The target was a PqqD family protein from Pseudomonas.

Target sequence: MPHLAANSHVIRSPELIATEMDGDIVMMHVRSGQYFGISGVGPRLWALLERPMTIEQMTNTIVSEYKVDEQTCRGDILIFVQALLDQGAAQII

Starting nanobody, numbered sequentially along the chain: DVQLVESGGGLVQPGGSLRLSCAASGFTFSRYNMGWFRQAPGKEREFIGAISSDGSKTYYAVSEKGRFTISRDNSKNTLYLQMNSLRPEDTAVYYCAAVPVGFIVDIEDSYLYWGQGTLVTVSS

Modelled complex:
């Protein structure tokens, strides 16, 4: 299991095919064919991960763009990014 | 340490009602969207509906047509499914599952944690 620390830089995995569908993103692993989808704030977080990002950088960006509580936002982002890491949709660099 | 435990299943007559519960532990329940799925004998598991992490939004499969109501109580770490006007076709094992905020709620493979299921049998 990838370990996500406060200063870890995370980026999208190159092993996914992603397509946008009416604001949602559906993603498939090239090798396994397993797929999942992201919606709501997920697509914006996915876009941020086009380049290396820390949890703090992602949190700061989302808080600047949405009217949300920072502590709640950070917790949600952490869980989302950890789920991407666990599924191989993102990687730590 | 993550557990989702469904309860409330059983035998019920057509037209009857049941309320299923899903007790959650080992994770921060209030940070996850929660879903209900079911699997009838010989069929693929299907999405029933979901509820957002704060309970403010619910999502239902088109086929349910208002017979089912999903709710949650974050103070009790519990998810509920109220099923009314039950039919023999509703006979299935019912599963609760958890998915992080930011994922599509009607895609089974997006869900991280799953319960063991509770059997609902609708029969005369």
């Amino acid at each position: 299991m990838p370990h996500l620390a406060a200063n870890s830089h995370v980026i999208r995995s190159p092993e996914l095919i992603a397509t946008e569908m009416d604001g949602d993103i559906v993603m498939m692993h090239v090798r396994s064919g397993q797929y999942f989808g992201i919606s709501g704030v997920g697509p914006r977080l996915w876009a941020l991960l086009e380049r290396p990002m820390t949890i703090e950088q992602m949190t700061n960006t989302i808080v600047s763009e949405y009217k949300v509580d920072e502590q709640t936002c950070r917790g949600d982002i952490l869980i989302f990014v950890q789920a991407l890491l666990d599924q191989g949709a993102a990687q730590i660099i | 340490d993550v557990q989702l435990v469904e309860s409330g299943g059983g035998l019920v007559q057509p037209g009857g009602s049941l309320r299923l519960s899903c007790a959650a532990s080992g994770f921060t329940f209030s940070r996850y969207n929660m879903g209900w799925f079911r699997q009838a004998p010989g069929k693929e598991r299907e999405f029933i509906g979901a509820i957002s992490s704060d309970g403010s939004k619910t999502y239902y499969a088109v086929s349910e047509k208002g017979r089912f109501t999903i709710s949650r109580d974050n103070s009790k770490n519990t998810l509920y499914l109220q099923m009314n006007s039950l039919r023999p076709e509703d006979t299935a094992v019912y599963y609760c599952a958890a998915v992080p905020v930011g994922f599509i709620v009607d895609i089974e493979d997006s869900y991280l944690y799953w319960g063991q299921g509770t059997l609902v049998t609708v029969s005369s």

All structures and outcomes here are computational predictions, not measurements from an assay.

In the first trial, R31H produced a predicted gain in binding over the starting design. In the binder's CDR1 loop, arginine had formed a salt bridge with target D76 and a hydrogen bond to the backbone of T72. Histidine hydrogen-bonded to D76 and lay against T72, G75 and I79, while binder V101 also met D76. The compact ring may have fitted this helix well enough to outweigh the lost charge pair. H31 was carried forward.

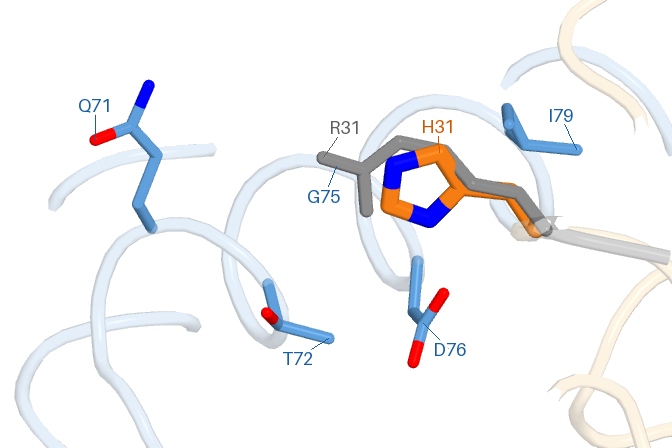
R31H beside target T72, G75, D76 and I79, with the old side chain in gray, the new one in orange and target residues in blue. Each close-up shows one of several predicted models, with close polar atoms joined by dashes; the text follows the consensus of the predictions, so the two can differ.

One would expect the F103D+I104E variant to bind far more weakly than the best design so far. In the binder's CDR3 loop, F103 had sat among target F36, I38, F80, A83 and L84, and I104 had paired its backbone with target G37. The variant could not be placed reliably. Acidic side chains probably suited neither that hydrophobic patch nor the nearby negative charge of target D24.

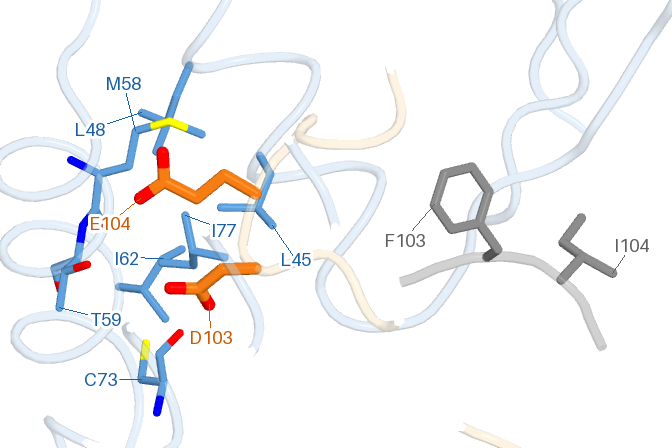
F103D+I104E laid onto the earlier design's pose, with target L45, L48, I62 and I77.

Carrying G102T+S110F, the modelled complex appeared much less stable than the best design so far. Binder G102 and S110 had hydrogen-bonded to the target backbone at S39 and G37, respectively. With both enlarged, no dependable binding arrangement emerged. Crowding is a plausible cause, though it could have arisen at either position.

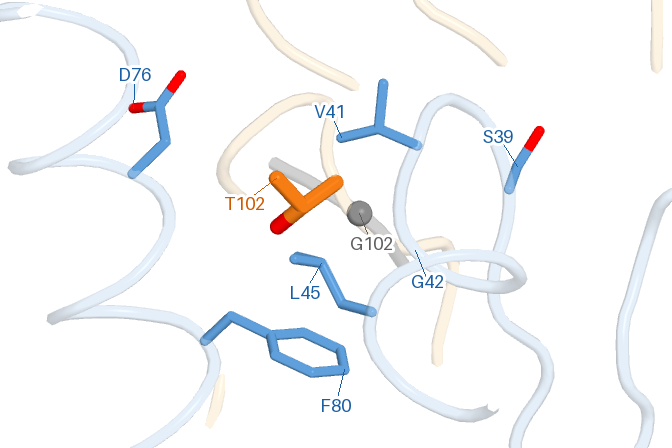
G102T with target S39, V41, G42 and F80.

Introduced into the best design so far, I104T+S110V produced a large loss in predicted binding. Threonine kept the backbone pairing with target G37 and added a hydrogen bond there, but gave up isoleucine's contacts with D24, I38 and S39. Valine touched target F36 but had no hydroxyl to replace serine's bond to G37. The binder also shifted, suggesting that the pair fitted its original position poorly.

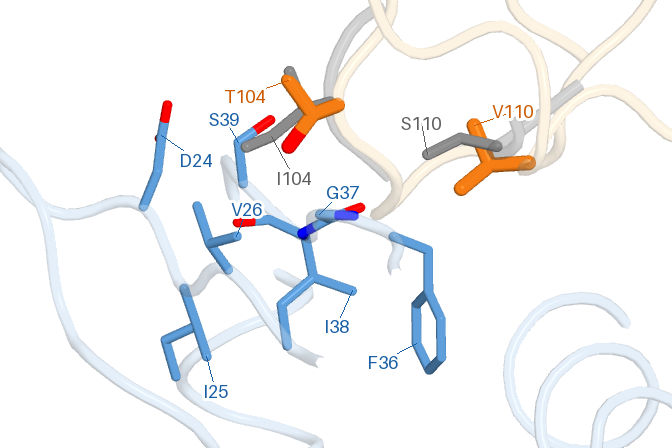
I104T+S110V with target D24, F36, G37, I38 and S39.

The I104R+L112S variant was expected to bind more tightly than the best design so far. Arginine preserved the backbone bond to target G37, still lay against D24, G37 and I38, and added a salt bridge to D24. Binder L112 had only grazed target A83 and Q87, and serine made no lasting contact. The new charge pair seems the likelier explanation, although neither substitution was tried alone. Both were kept.

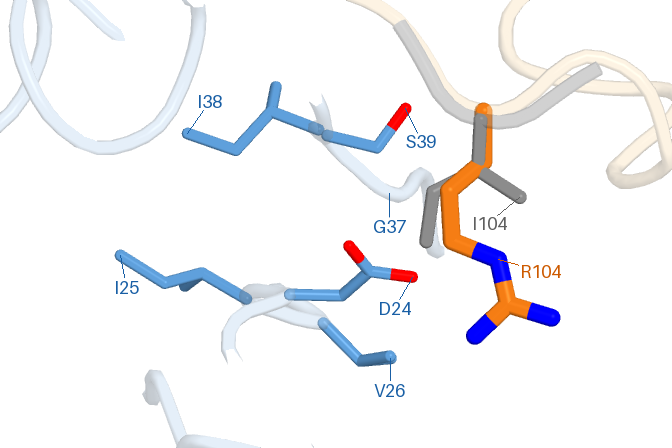
I104R with target D24, G37, I38 and S39.

With Y32W+F103I, the complex was predicted to be far less stable than the best design so far. Binder Y32 had rested on target I79, and F103 had spanned five hydrophobic target residues. The variant's placement was too uncertain to read new contacts. Isoleucine may have covered the patch less well than a broad ring, and tryptophan may have been too bulky beside the helix.

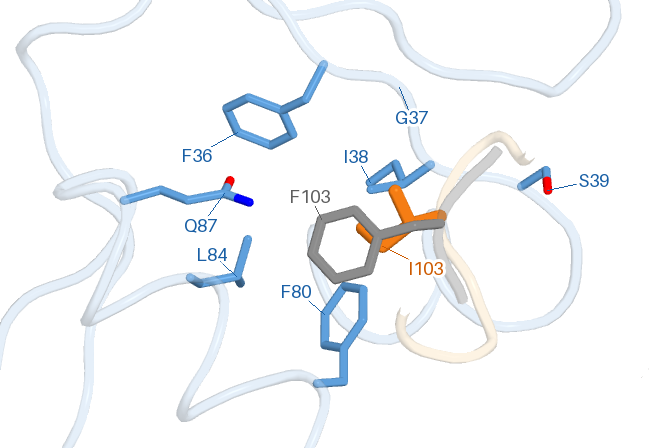
F103I laid onto the earlier design's pose, with target F36, I38, F80 and L84.

G102I+R104G brought a steep drop in predicted binding from the best design so far. These binder positions had paired with the target backbone at S39 and G37, and the variant had no clear position on the target. Glycine could not supply arginine's salt bridge to target D24 and may have loosened the loop, while branched isoleucine may have hindered the approach to S39.

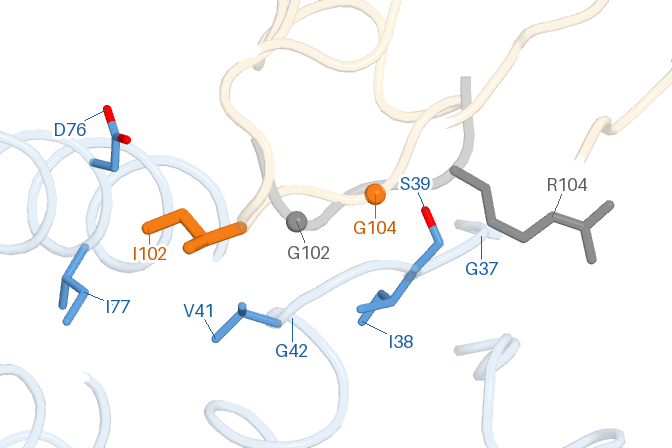
G102I+R104G with target G37, I38, S39, V41 and G42.

One would expect Y32F+R104Y to bind much more weakly than the best design so far. Phenylalanine retained the ring that had met target I79 and lacked only the hydroxyl, whereas tyrosine at binder position 104 removed the positive charge facing target D24. The second change looks more disruptive chemically, but no trustworthy structure emerged to support that reading.

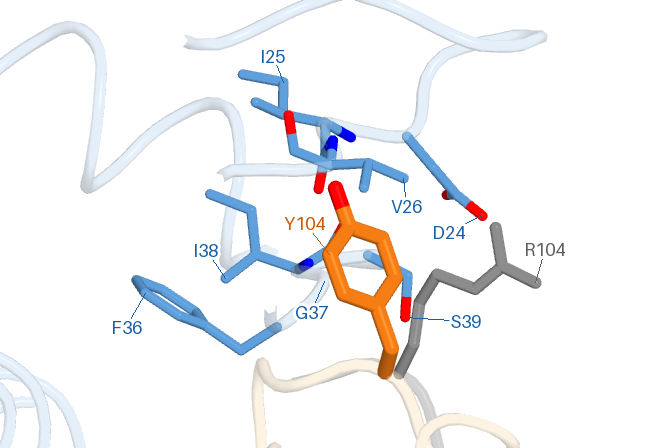
R104Y laid onto the earlier design's pose, with target D24, V26, G37 and I38.

Carrying G102H+D109G, the modelled complex appeared more stable than the best design so far. Histidine kept glycine's backbone bond to target S39, added a hydrogen bond to the backbone of V41, and nestled against V41, G42 and F80. Binder D109 had merely brushed target Q34, Y35 and Q87, whereas glycine bonded to Q87 through its backbone. Binder R104 also gained contact with target S39. Either substitution could have contributed, and both were carried forward.

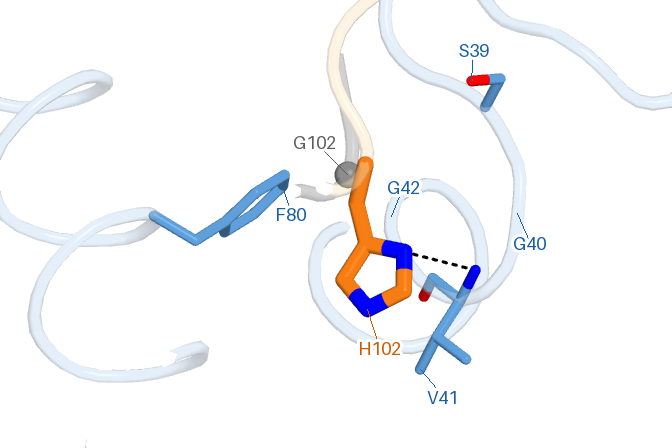
G102H with target S39, G40, V41, G42 and F80.

Added to the best design so far, Y32W+G109V produced a large predicted loss in binding. The original residues had touched target I79 and bonded to Q87, respectively, and their replacements could not be located with any certainty. Valine may have restricted a turn that glycine allowed. Y32W had now appeared in two poorly ranked variants, though never on its own.

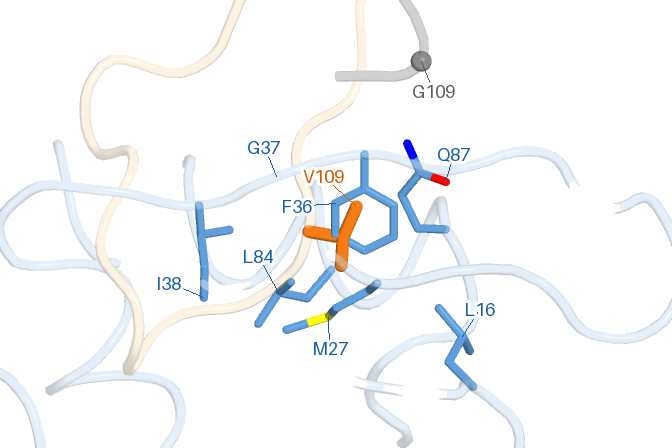
G109V laid onto the earlier design's pose, with target F36, L84 and Q87.

The F103K variant was expected to bind far more weakly than the best design so far. This single substitution isolated the ring that had sat among target F36, I38, F80, A83 and L84, and without it no convincing complex was found. Lysine has a long carbon chain, but burying its charged tip among nonpolar residues was probably too costly.

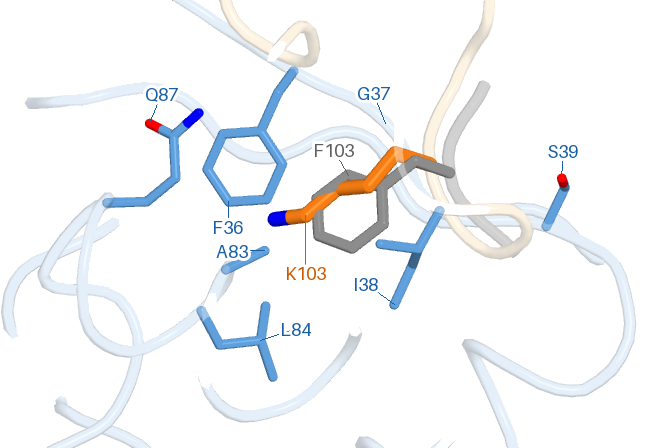
F103K laid onto the earlier design's pose, with target F36, I38, A83 and L84.

With H31R+S110F, the computed complex looked much less stable than the best design so far. Arginine restored its earlier bonds to target T72 and D76. Phenylalanine traded serine's hydrogen bond to target G37 for broad contact with M27, F36, I38, A83, L84, Q87 and A89. Meanwhile, binder H102 lost touch with target G42, binder F103 with target F36, and binder G109 its bond to target Q87. The new ring seems to have competed with its neighbours for the same surface, so its added packing may have come at their expense.

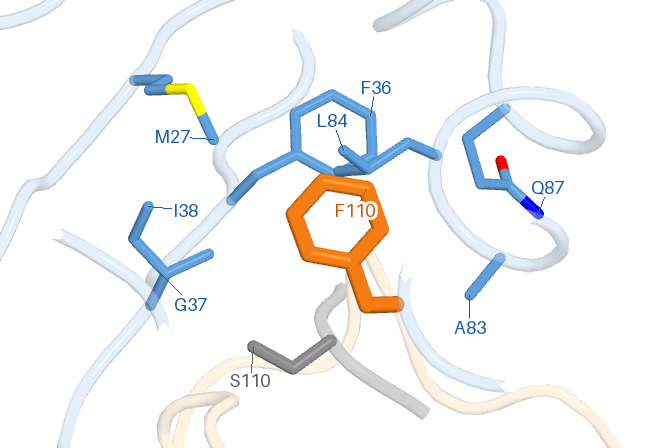
S110F with target M27, F36, G37, I38, L84 and Q87.

H31W+S110L sharply reduced predicted binding relative to the best design so far. Binder H31 and S110 had hydrogen-bonded to target D76 and G37, respectively, and the variant found no well-defined orientation. Leucine could not make serine's side-chain bond, and tryptophan may have been too large for histidine's place on the helix.

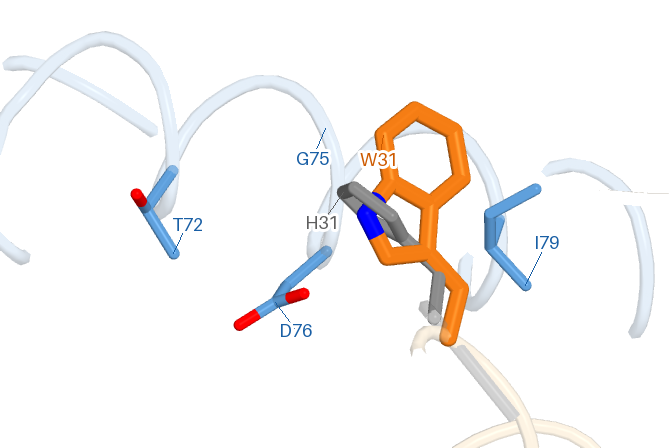
H31W with target T72, G75, D76 and I79.

One would expect H102G+S110N to bind more weakly than the best design so far. Glycine kept the backbone bond to target S39 but surrendered histidine's contacts with V41, G42 and F80. Asparagine preserved the hydrogen bond to target G37 and touched F36. Binder R104 also lost contact with target S39, and binder G109 its bond to target Q87. Keeping the G37 bond may explain why the decline was milder than in earlier trials that replaced binder S110.

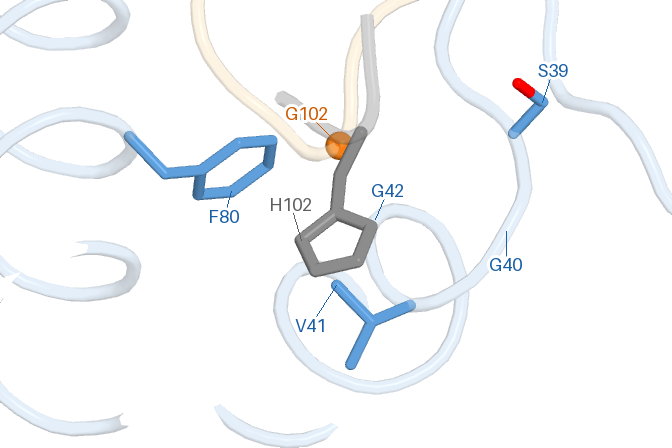
H102G with target S39, V41, G42 and F80.

Carrying I107F+S110I, the modelled complex appeared far less stable than the best design so far. Binder I107 had lain against target Y35 and F36, and phenylalanine extended that contact to V26 and G37. Isoleucine at binder position 110 met target F36 and Q87 but could not reproduce serine's bond to G37. The binder shifted and its G109 lost the bond to target Q87, so the extra nonpolar contact apparently did not repay the missing hydrogen bonds.

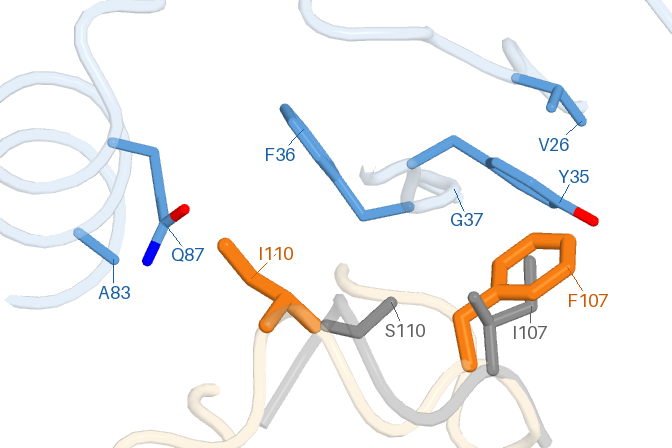
I107F+S110I with target V26, Y35, F36, G37 and Q87.

Introduced into the best design so far, F103L+R104K produced a loss in predicted binding. Leucine reached only target I38 and F80, giving up F36, A83 and L84. Lysine kept the salt bridge to target D24 and the backbone bond to G37 but no longer touched S39, while binder I107 picked up target V26. Both substitutions were conservative, and thinner coverage of the hydrophobic patch is a reasonable, though unproven, explanation.

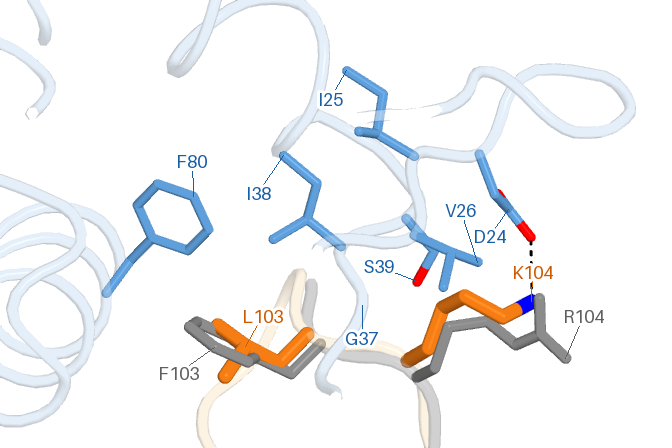
F103L+R104K with target D24, G37, I38, S39 and F80.

The S110Y variant was expected to bind much more weakly than the best design so far. Serine had bonded to the backbone of target G37, and this substitution alone left the binder without a reliable placement. Tyrosine also has a hydroxyl, but carries it at the end of a large, rigid ring, probably too far out to serve the same role.

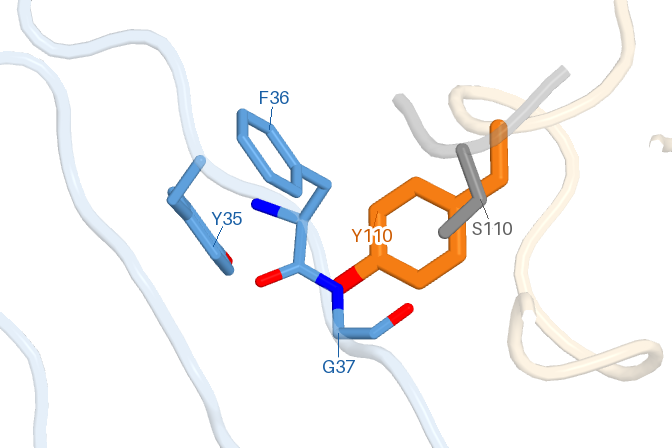
S110Y with target Y35, F36 and G37.

With H31R+S110Q, the complex was predicted to be less stable than the best design so far. Arginine again formed the salt bridge to target D76, reversing the substitution favored in the first trial. Glutamine kept the bond to target G37 and pressed against F36 and G37, but binder F103 lost target F36, and binder R104 lost target I38 and S39. Like asparagine, glutamine may have preserved the hydrogen bond while nudging the rest of the loop.

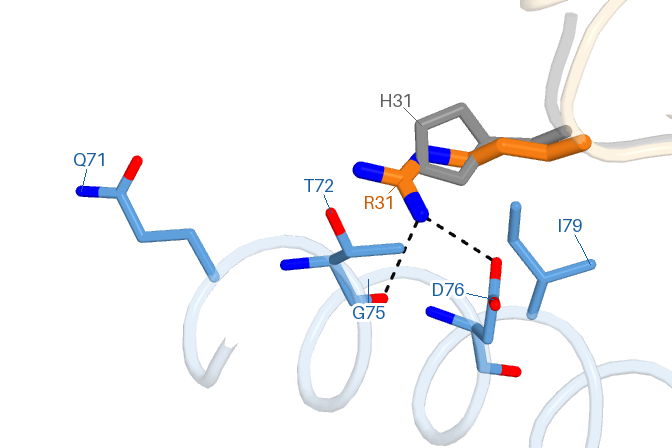
H31R with target T72, G75, D76 and I79.

V101R+I107F lowered predicted binding relative to the best design so far. Valine had made only glancing contact with target D76 and F80, and arginine formed a salt bridge with D76. However, binder H31 lost its bond to that same aspartate and its contact with target G75, and binder H102 lost target G42. Phenylalanine kept target F36 and exchanged Y35 for V26 and G37. Arginine may have displaced an existing partner of D76, though the two substitutions cannot be separated.

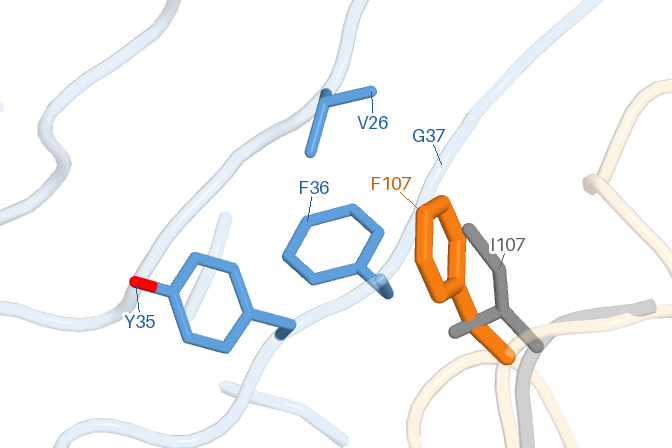
I107F with target V26, Y35, F36 and G37.

The best design overall carried R31H+G102H+I104R+D109G+L112S. It had a confidently modelled interface and was predicted to bind far better than the starting nanobody.

Final sequence: DVQLVESGGGLVQPGGSLRLSCAASGFTFSHYNMGWFRQAPGKEREFIGAISSDGSKTYYAVSEKGRFTISRDNSKNTLYLQMNSLRPEDTAVYYCAAVPVHFRVDIEGSYSYWGQGTLVTVSS

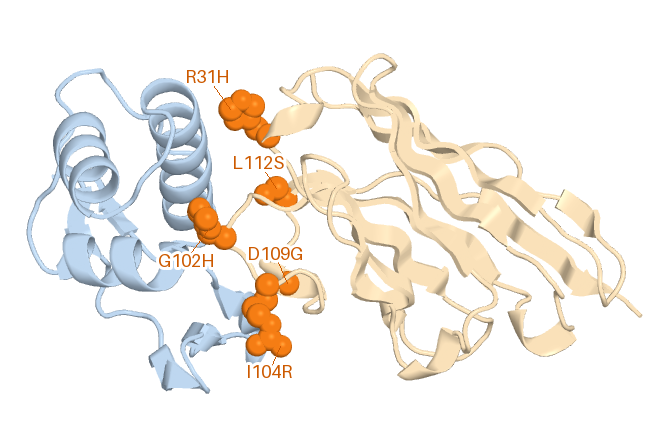
The whole final complex, with the target in pale blue, the binder in pale orange and side chains that differ from the start as orange spheres.

For this target, the predictions favored a CDR3 loop that hydrogen-bonded to the target backbone at G37 and S39 while covering the adjacent hydrophobic patch. Phenylalanine at binder position 103 served that patch best. On either side, the preferred residues were histidine at 102, reaching target V41, G42 and F80, and arginine at 104, pairing with target D24. Binder position 110 did best with a small hydrogen-bond donor, serine, facing target G37. Isoleucine at 107 lay against target Y35 and F36, and glycine at 109 bonded to target Q87. In CDR1, the predictions favored histidine over arginine at 31 beside target D76, with binder Y32 and CDR3's P100 resting on target I79.

The predictions argued most directly against lysine at binder position 103 and tyrosine at 110. Paired substitutions, which are harder to assign, also weighed against acidic or smaller nonpolar residues at 103, threonine or isoleucine at 102, tryptophan at 32, and nonpolar or longer polar residues at 110. Added packing or a new salt bridge was not enough in itself: the favored designs gained contacts while keeping F103 on its patch and the hydrogen bonds to target G37 and S39 intact.